The target was an mRNA interferase from a Chloroflexia bacterium.

Target sequence: MPRLAEPKHGEVWNVMLDPVLGHEQAGVRPALVISNDSFNRAFQTLFIIVPFTRTDRGIPSQIRLLPPEGGLSTSSLMMCEQVRSVSIVRFRRRCGEVSEDTLLRVEQVIPRLIKRRTAIG

Starting minibinder sequence: EDAEEELRRIFETASSLAELLIYLNRFFERYPLSPEEMKKLVERVAKKTNSKIAKKFLKFLKKVRKEAS

Co-folded model of the target and the binder:
Amino acid sequence: MPRLAEPKHGEVWNVMLDPVLGHEQAGVRPALVISNDSFNRAFQTLFIIVPFTRTDRGIPSQIRLLPPEGGLSTSSLMMCEQVRSVSIVRFRRRCGEVSEDTLLRVEQVIPRLIKRRTAIG
Amino acid sequence: EDAEEELRRIFETASSLAELLIYLNRFFERYPLSPEEMKKLVERVAKKTNSKIAKKFLKFLKKVRKEAS
């Protein structure tokens, strides 16, 4: 029997990201789990993640993460503007976890991005 | 007690699935309910609200559960 991953808040995992429905080989990328463990236990099959990129375009909503944090071997950027949900079956391998300071930075950026979109003009 | 009203506002305010999930994540942090109670409450309010985003959420949740089973 295959064992399902048990992703937890603050962990970095390699995750299969599907750019279109049914495309399983679209890309395995590191991603930070930002859903808290209460959320994770309630749904068990659904998680909120922030994917990483290695391309540095100087975008303020993208937060740099340097090895060895998160179990990374390469400098990466956490793309807060690309926050999304993923199924438990997409998780491949745990890389590590980030510091609480890194989590706080991500958690401060994401609400600002969401509020800006819903703000009344 | 007022959790249901707050959830209704969340389902009415969110304009995308990602936004909805961020709001739900924060809601879970603030309310000390068991995982089962939380799931039951959220799904009940989503059905009652019956907005486009609530329907999208319920469909997505069903799809994810099928994929995982």
């Amino acid at each position: 029997m295959p064992r399902l991953a048990e992703p937890k808040h603050g962990e970095v995992w390699n995750v299969m990201l599907d750019p279109v429905l049914g495309h399983e080989q679209a890309g395995v990328r590191p991603a930070l789990v930002i859903s808290n463990d209460s959320f994770n236990r309630a749904f068990q099959t659904l998680f909120i993640i922030v994917p990483f990129t290695r391309t540095d375009r100087g975008i303020p909503s993208q937060i740099r993460l340097l090895p060895p944090e998160g179990g990374l071997s390469t400098s990466s950027l956490m793309m807060c503007e690309q926050v999304r949900s993923v199924s438990i079956v997409r998780f491949r391998r745990r890389c590590g976890e980030v510091s609480e300071d890194t989590l706080l930075r991500v958690e401060q950026v994401i609400p600002r991005l969401i509020k800006r979109r819903t703000a009344i003009g | 007690e007022d959790a249901e009203e707050e959830l209704r506002r969340i389902f009415e305010t969110a304009s995308s699935l990602a936004e909805l999930l961020i709001y739900l994540n924060r809601f879970f942090e603030r309310y000390p309910l068991s995982p089962e109670e939380m799931k039951k409450l959220v799904e009940r309010v989503a059905k009652k609200t019956n907005s486009k985003i609530a329907k999208k959420f319920l469909k997505f949740l069903k799809k994810v559960r099928k994929e995982a089973s």

All structures and binding effects described here were predicted by computation, and none is an experimental finding.

## Mutant 1: positions 38 and 57

The starting design served as the first baseline and received p.Met38Ser and p.Phe57Tyr. Binder Met38, in helix 3, had grazed target Ala42, while Phe57, in helix 4, had packed against target Phe43.

These mutations were predicted to make it bind far worse, and the baseline stayed. No reliable pose emerged. Burying a tyrosine hydroxyl beside Phe43 might have been costly, but the pair could not be separated.

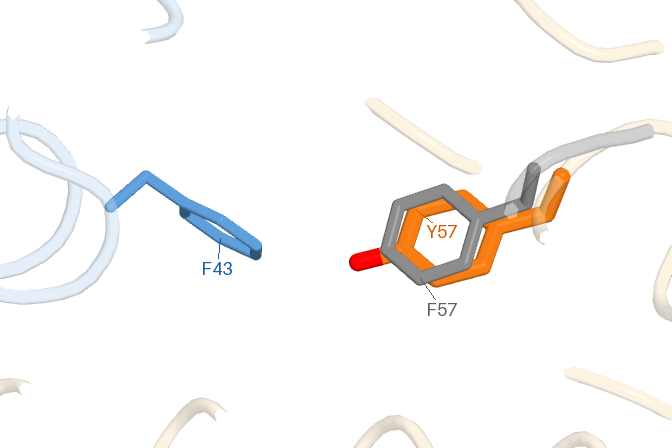
The p.Phe57Tyr site with target Phe43, showing the old side chain in gray, the new in orange and target residues in blue. The close-ups each come from a single predicted structure, whose polar contacts are dashed; the description keeps to bonds found in a majority of the models.

## Mutant 2: positions 24 and 65

This mutant combined p.Leu24Arg and p.Arg65Gly. Binder Leu24, in helix 2, had lightly touched target Phe39, and Arg65, in helix 4, had brushed target Thr45.

The predicted binding call was a large loss, so neither was kept. The complex could not be modelled confidently. Arginine may have brought charge into a nonpolar patch, or glycine may have loosened helix 4.

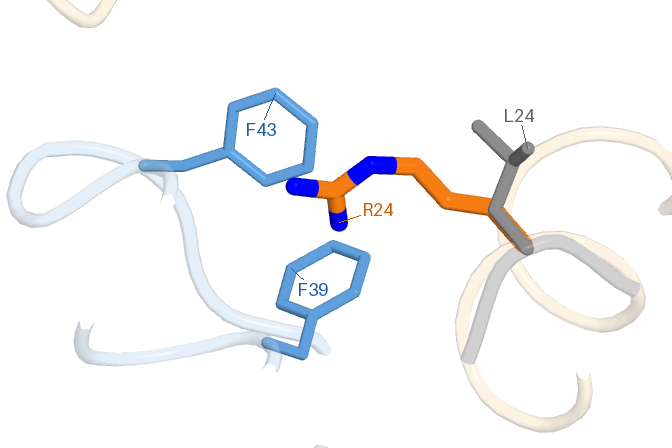
The p.Leu24Arg mutation, overlaid on the baseline pose, with target Phe39 and Phe43.

## Mutant 3: positions 22 and 38

Here p.Ile22Met accompanied p.Met38Ser. Binder Ile22, in helix 2, had rested on target Ile110, and Met38 had grazed target Ala42.

The change was predicted to help binding, and both mutations entered the baseline. Met22 reached target Ile34, Ile110 and Ile114, while binder Ser38 settled against Ala42 and Leu24 against target Phe39. Flexible, unbranched methionine probably suited the isoleucine cluster, although the credit belonged to the pair. Serine's acceptance here also pointed toward Tyr57 as the problem in mutant 1.

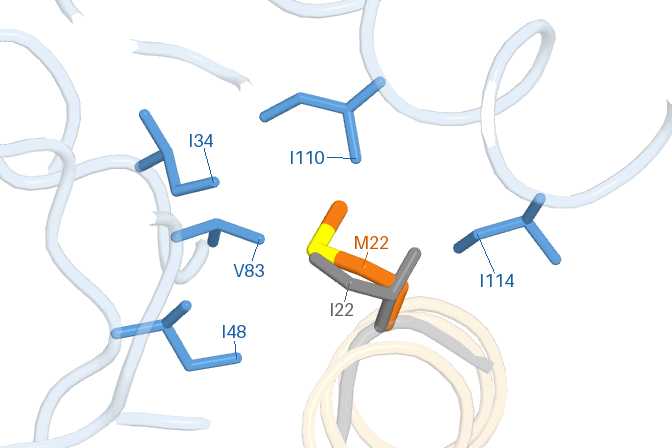
The p.Ile22Met mutation with target Ile34, Ile48, Val83, Ile110 and Ile114.

## Mutant 4: positions 21 and 61

The mutations were p.Leu21Lys and p.Leu61Tyr. Binder Leu21, in helix 2, had lain against target strand residues Ile48 and Ser85. Leu61, in helix 4, had met target Phe43.

Modelled binding was greatly diminished, and the mutant was dropped. It had no dependable pose. Both leucines had covered hydrophobic surface, where either lysine's charge or tyrosine's bulk and hydroxyl could have fitted poorly.

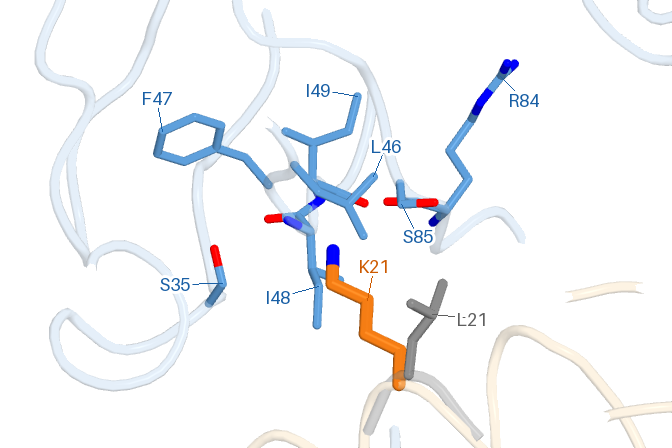
The p.Leu21Lys mutation, overlaid on the baseline pose, with target residues including Ile48, Arg84 and Ser85.

## Mutant 5: positions 64 and 65

Two neighbors in helix 4 were shortened by p.Val64Ala and p.Arg65Ala. Binder Val64 had contacted target Thr45, Leu46 and Ser87, whereas Arg65 had only brushed Thr45.

The predicted outcome was a gain of affinity, making this the new baseline. Ala64 kept Thr45 and Ser87, and Ala65 still brushed Thr45. Binder Glu67 gained a hydrogen bond to Ser87, and binder Val42 met target Phe43. In exchange, binder Phe60 left target Leu46 and Ser85, and Lys63 approached the like-charged target Arg90. Small, helix-favoring alanines may have let helix 4 seat better, though neither was tested alone.

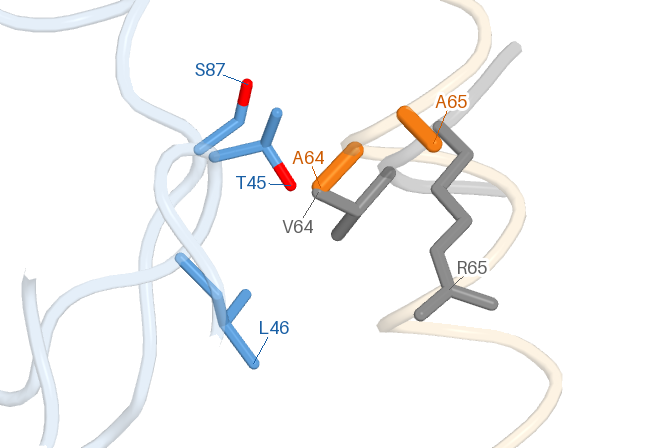
The p.Val64Ala and p.Arg65Ala mutations with target Thr45, Leu46 and Ser87.

## Mutant 6: positions 15 and 57

This mutant paired p.Ser15Gly with p.Phe57Tyr. Binder Ser15, in a loop, had no lasting target contact. Phe57 had packed against target Phe43 and Leu46.

The pair was predicted to make the binder bind far worse and was discarded. Gly15 stayed off the target, and Tyr57 only skimmed Phe43 and Leu46. Binder Val42 lost Phe43, and Ala64 shifted from target Thr45 and Ser87 to Leu46. The added hydroxyl plausibly disturbed this nonpolar cluster, though glycine could have contributed.

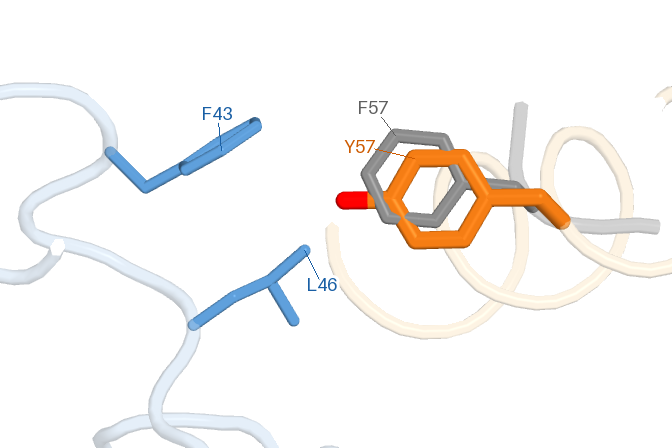
The p.Phe57Tyr mutation with target Phe43 and Leu46.

## Mutant 7: positions 23 and 26

Helix 2 received p.Tyr23Asp and p.Arg26Asp. Neither original binder residue had touched the target consistently.

The computed binding call was essentially no change, and the baseline stood. Asp23 formed a salt bridge with target Lys115, Asp26 made no steady contact, and binder Glu19 lost target Ile114. Exposed salt bridges compete with water, which may explain why this one brought no net benefit.

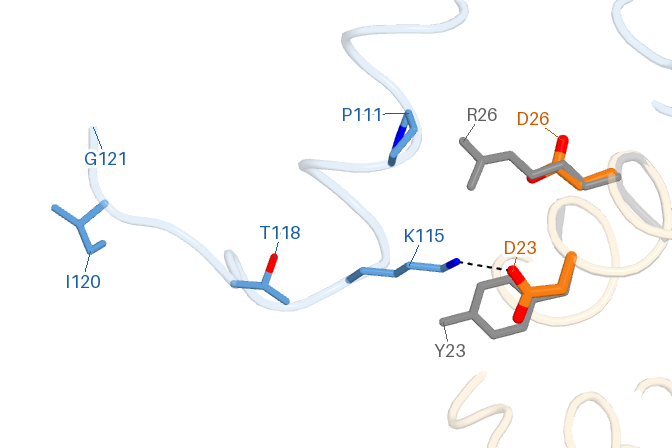
The p.Tyr23Asp and p.Arg26Asp mutations with target residues including Pro111, Lys115 and Thr118.

## Mutant 8: positions 25 and 64

The mutations were p.Asn25Met and p.Ala64Gln. Binder Asn25, in helix 2, had packed against target Ser35, Phe39 and Ile48 and hydrogen-bonded to both the side chain and backbone of target Asn36. Ala64 had rested on target Thr45 and Ser87.

The change was predicted to hurt binding severely and was not retained. Met25 preserved the packing and its own backbone bond to Asn36, but lacked the amide needed for the other bonds. Gln64 traded Thr45 for target Leu46 and bonded to the Ser87 backbone. Lost polar pairing and crowding at position 64 were both plausible causes.

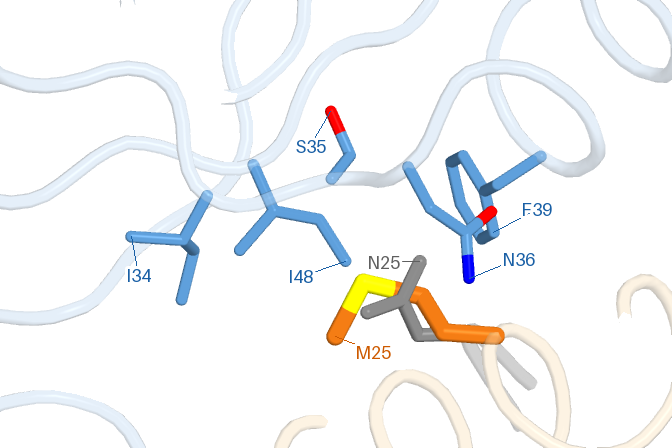
The p.Asn25Met mutation with target Ile34, Ser35, Asn36, Phe39 and Ile48.

## Mutant 9: positions 9 and 68

Here p.Arg9Leu joined p.Ala68Ile. Binder Arg9, in helix 1, had no steady target contact, while Ala68, at the end of helix 4, had touched target Thr45.

Predicted binding was sharply diminished, leaving the baseline unchanged. Leu9 remained off the interface. Ile68 reached target Ile88 as well as Thr45, but binder Ala64 lost Thr45. The branched side chain may have propped the helix away, unless Leu9 acted through the binder's fold.

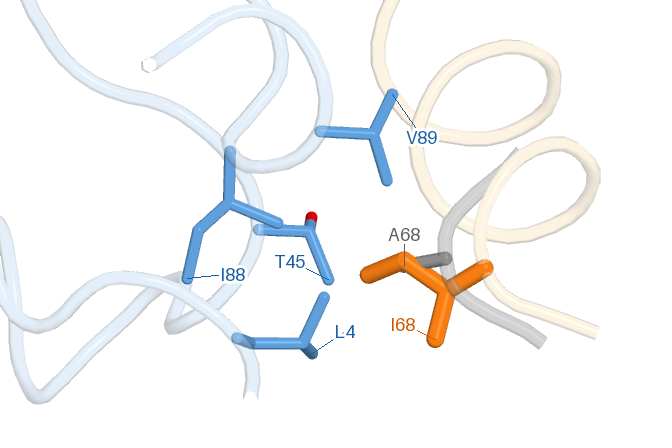
The p.Ala68Ile mutation with target Leu4, Thr45, Ile88 and Val89.

## Mutant 10: positions 22 and 26

This mutant carried p.Met22Tyr and p.Arg26Asp. Binder Met22 had contacted target Ile34, Ile110 and Ile114, while Arg26 had no regular partner on the target.

The predicted outcome was a large loss of affinity, and both were set aside. Tyr22 retained Ile110 and Ile114 but exchanged Ile34 for target Pro111. Asp26, still without contacts, had been tolerated in mutant 7, so tyrosine was the likelier cause. Its rigid ring probably fitted the cluster less well than an aliphatic chain.

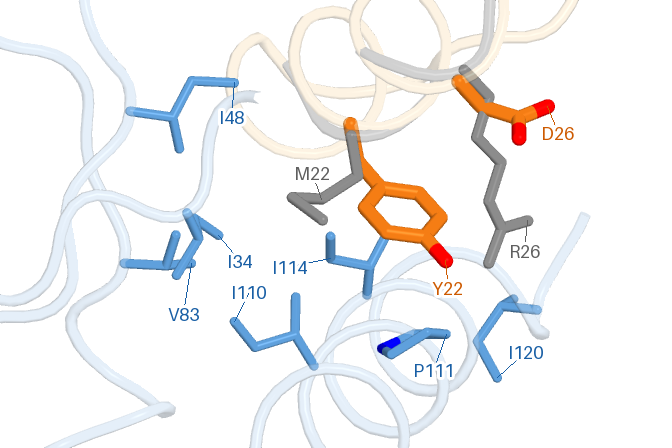
The p.Met22Tyr and p.Arg26Asp mutations with target residues including Ile34, Ile110, Pro111 and Ile114.

## Mutant 11: positions 10 and 18

Two binder side chains grew through p.Ile10Phe and p.Ala18Met. Ile10, in helix 1, had stayed off the interface. Ala18, in helix 2, had lightly touched target Val83 and Ile114.

These mutations were expected to make it bind far worse and were not adopted. Met18 packed against target Val83 and Arg84, while binder Leu21 moved from target Ile48, Arg84 and Ser85 to Phe39. Methionine seemed to displace its neighbor, although Phe10, still away from the target, might have strained the fold.

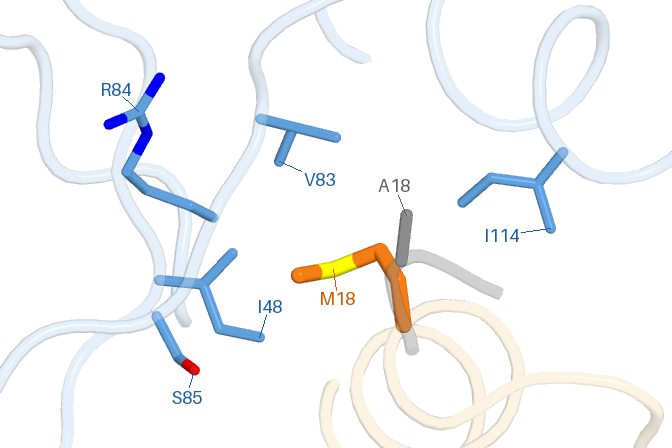
The p.Ala18Met mutation with target Ile48, Val83, Arg84, Ser85 and Ile114.

## Mutant 12: positions 35 and 64

The mutations were p.Pro35Leu and p.Ala64Lys. Binder Pro35, early in helix 3, had lain against target Gln44, and Ala64 against target Thr45 and Ser87.

The modelled binding call was a large loss, so the baseline remained. Leu35 added target Phe43, but binder Val42 lost it. Lys64 left both former partners for target Leu46. Long, charged lysine probably could not sit where alanine had, and removing proline may also have altered the start of helix 3.

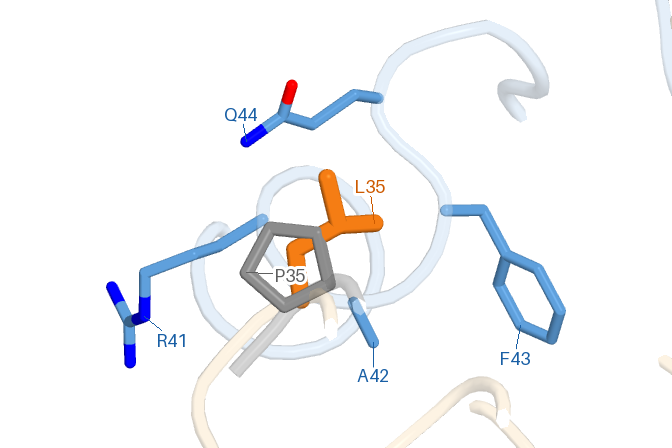
The p.Pro35Leu mutation with target Arg41, Ala42, Phe43 and Gln44.

## Mutant 13: positions 6 and 57

Here p.Glu6Arg accompanied p.Phe57Tyr. Binder Glu6, in helix 1, had no lasting target contact, whereas Phe57 had covered target Phe43 and Leu46.

The change was predicted to hurt binding badly and was rejected. No trustworthy pose was obtained. Tyr57 had now fared poorly with three different partners, strengthening the inference that its hydroxyl was unwelcome in this hydrophobic patch.

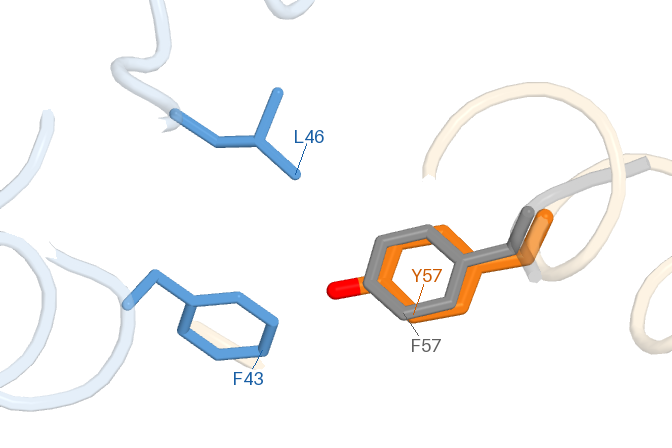
The p.Phe57Tyr site beside target Phe43 and Leu46.

## Mutant 14: positions 32 and 35

Two binder prolines were replaced by p.Pro32Trp and p.Pro35Ala. Pro32, in a loop, had grazed target Ser38 and Arg41. Pro35 had packed against target Gln44.

Computed binding was diminished, and the prolines stayed. Trp32 found no stable target contact despite its size, and Ala35 touched target Ala42 instead of Gln44. The rigid prolines may have helped shape the turn into helix 3.

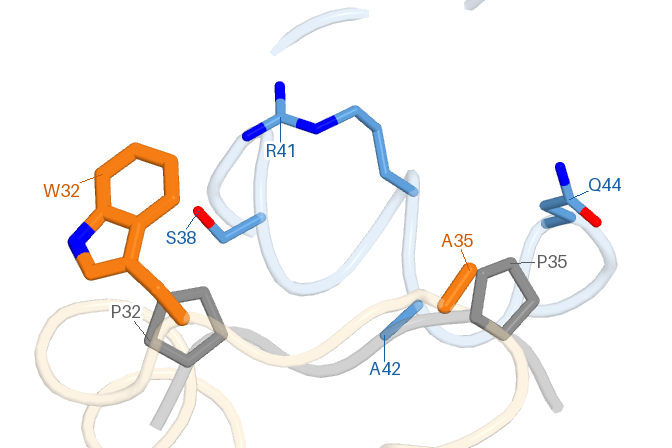
The p.Pro35Ala and p.Pro32Trp mutations with target Ser38, Arg41, Ala42 and Gln44.

## Mutant 15: positions 6 and 42

This mutant combined p.Glu6Leu and p.Val42Ala. Binder Glu6 had been off the interface, while Val42, in helix 3, had packed against target Phe43.

The predicted outcome was a steep loss of affinity, and neither was carried forward. Leu6 made no steady target contact. Binder Ala42 still touched Phe43, but Phe57 lost target Leu46. A smaller side chain may have loosened the cluster around Phe43, though these modest shifts did not explain so large a drop.

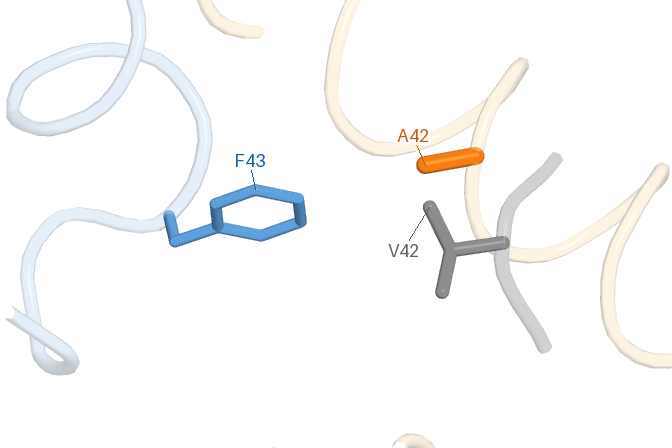
The p.Val42Ala mutation with target Phe43.

## Mutant 16: positions 6 and 64

The mutations were p.Glu6Asp and p.Ala64Gln. Binder Glu6 had no regular target partner, and Ala64 had rested on target Thr45 and Ser87.

The pair was predicted to make the binder bind far worse and was dropped. Gln64 again exchanged Thr45 for target Leu46 and bonded to the Ser87 backbone. Binder Glu67 lost its own bond to Ser87, and Phe57 lost Leu46. Glutamine's bulk probably shifted helix 4, although Asp6, still off the interface, could have weakened helix 1.

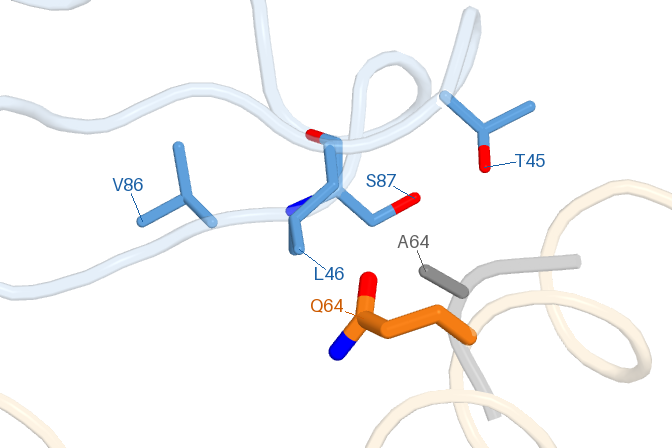
The p.Ala64Gln mutation with target Thr45, Leu46, Val86 and Ser87.

## Mutant 17: positions 38 and 64

Here p.Ser38Tyr joined p.Ala64Asn. Binder Ser38 had packed against target Ala42, and Ala64 against target Thr45 and Ser87.

The predicted binding call was a loss, and the baseline held. Tyr38 merely brushed the target's own Ser38. Asn64 hydrogen-bonded to the side chain and backbone of Thr45 and touched target Leu46, but gave up Ser87. Binder Leu21 also lost target Arg84 and Ser85. The new bonds may have partly offset asparagine's extra size.

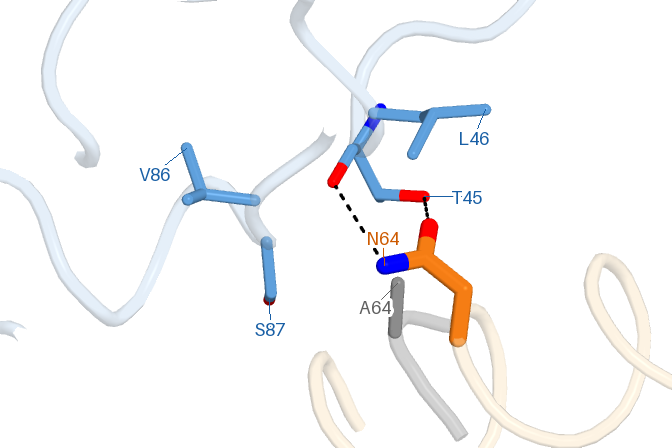
The p.Ala64Asn mutation with target Thr45, Leu46, Val86 and Ser87.

## Mutant 18: positions 29 and 64

This mutant carried p.Glu29Ala and p.Ala64Leu. Binder Glu29, in helix 2, had skimmed target Asn36 and Ser38. Ala64 had contacted target Thr45 and Ser87.

The change was predicted to hurt binding greatly and was not kept. Ala29 still skimmed Asn36, and Leu64 swapped Thr45 for target Leu46. Binder Leu21 lost target Arg84 and Ser85, and Asn25 lost target Phe39. Since leucine was nonpolar, size seemed the likelier difficulty at position 64, perhaps tilting the whole binder.

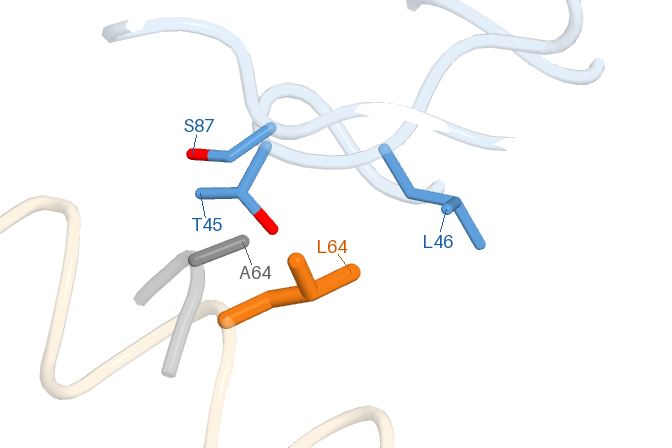
The p.Ala64Leu mutation with target Thr45, Leu46 and Ser87.

## Mutant 19: positions 38 and 64

The mutations were p.Ser38Asn and p.Ala64Ile. Binder Ser38 had touched target Ala42, while Ala64 had lain against target Thr45 and Ser87.

Modelled binding was strongly diminished, and the baseline was retained. Asn38 bonded to the Ala42 backbone, and Ile64 added target Leu46. Elsewhere, binder Leu21 lost target Arg84, Asn25 lost target Phe39, and Val42 lost target Phe43. Local gains again seemed to come at the expense of the overall fit.

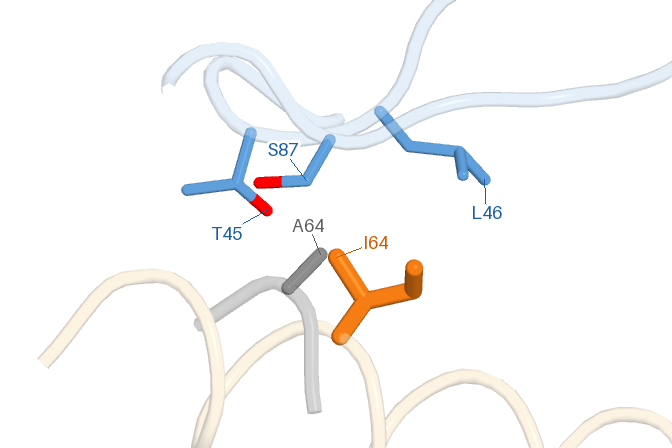
The p.Ala64Ile mutation with target Thr45, Leu46 and Ser87.

## What the predictions favored

The best design was mutant 5, carrying p.Ile22Met, p.Met38Ser, p.Val64Ala and p.Arg65Ala. It had a confidently modelled interface and was predicted to bind far better than the starting design.

Final sequence: EDAEEELRRIFETASSLAELLMYLNRFFERYPLSPEESKKLVERVAKKTNSKIAKKFLKFLKKAAKEAS

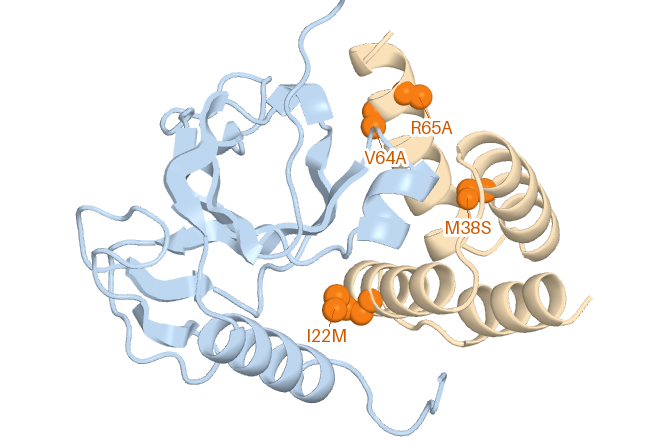
The final complex, with the target in pale blue, the binder in pale orange and side chains differing from the start as orange spheres.

The predictions favored hydrophobic cover for target Phe39 and Phe43, supplied by binder Leu24, Phe28, Val42, Phe57 and Leu61. Binder helix 2 also offered leucine at 21 for target Ile48 and flexible methionine at 22 for target Ile34, Ile110 and Ile114. The main polar anchors were binder Asn25, paired with target Asn36, and Glu67, paired with target Ser87 and Arg90.

Small side chains were favored at binder positions 18, 38, 64 and 68, most consistently at 64, where every larger residue accompanied weaker predicted binding. Because mutations came in pairs, these preferences remained inferences. The models argued against tyrosine at 22 or 57, charge at 21 or 24, and replacing the prolines at 32 and 35. Above all, they disfavored bulk that won a local contact while unseating the rest of the interface.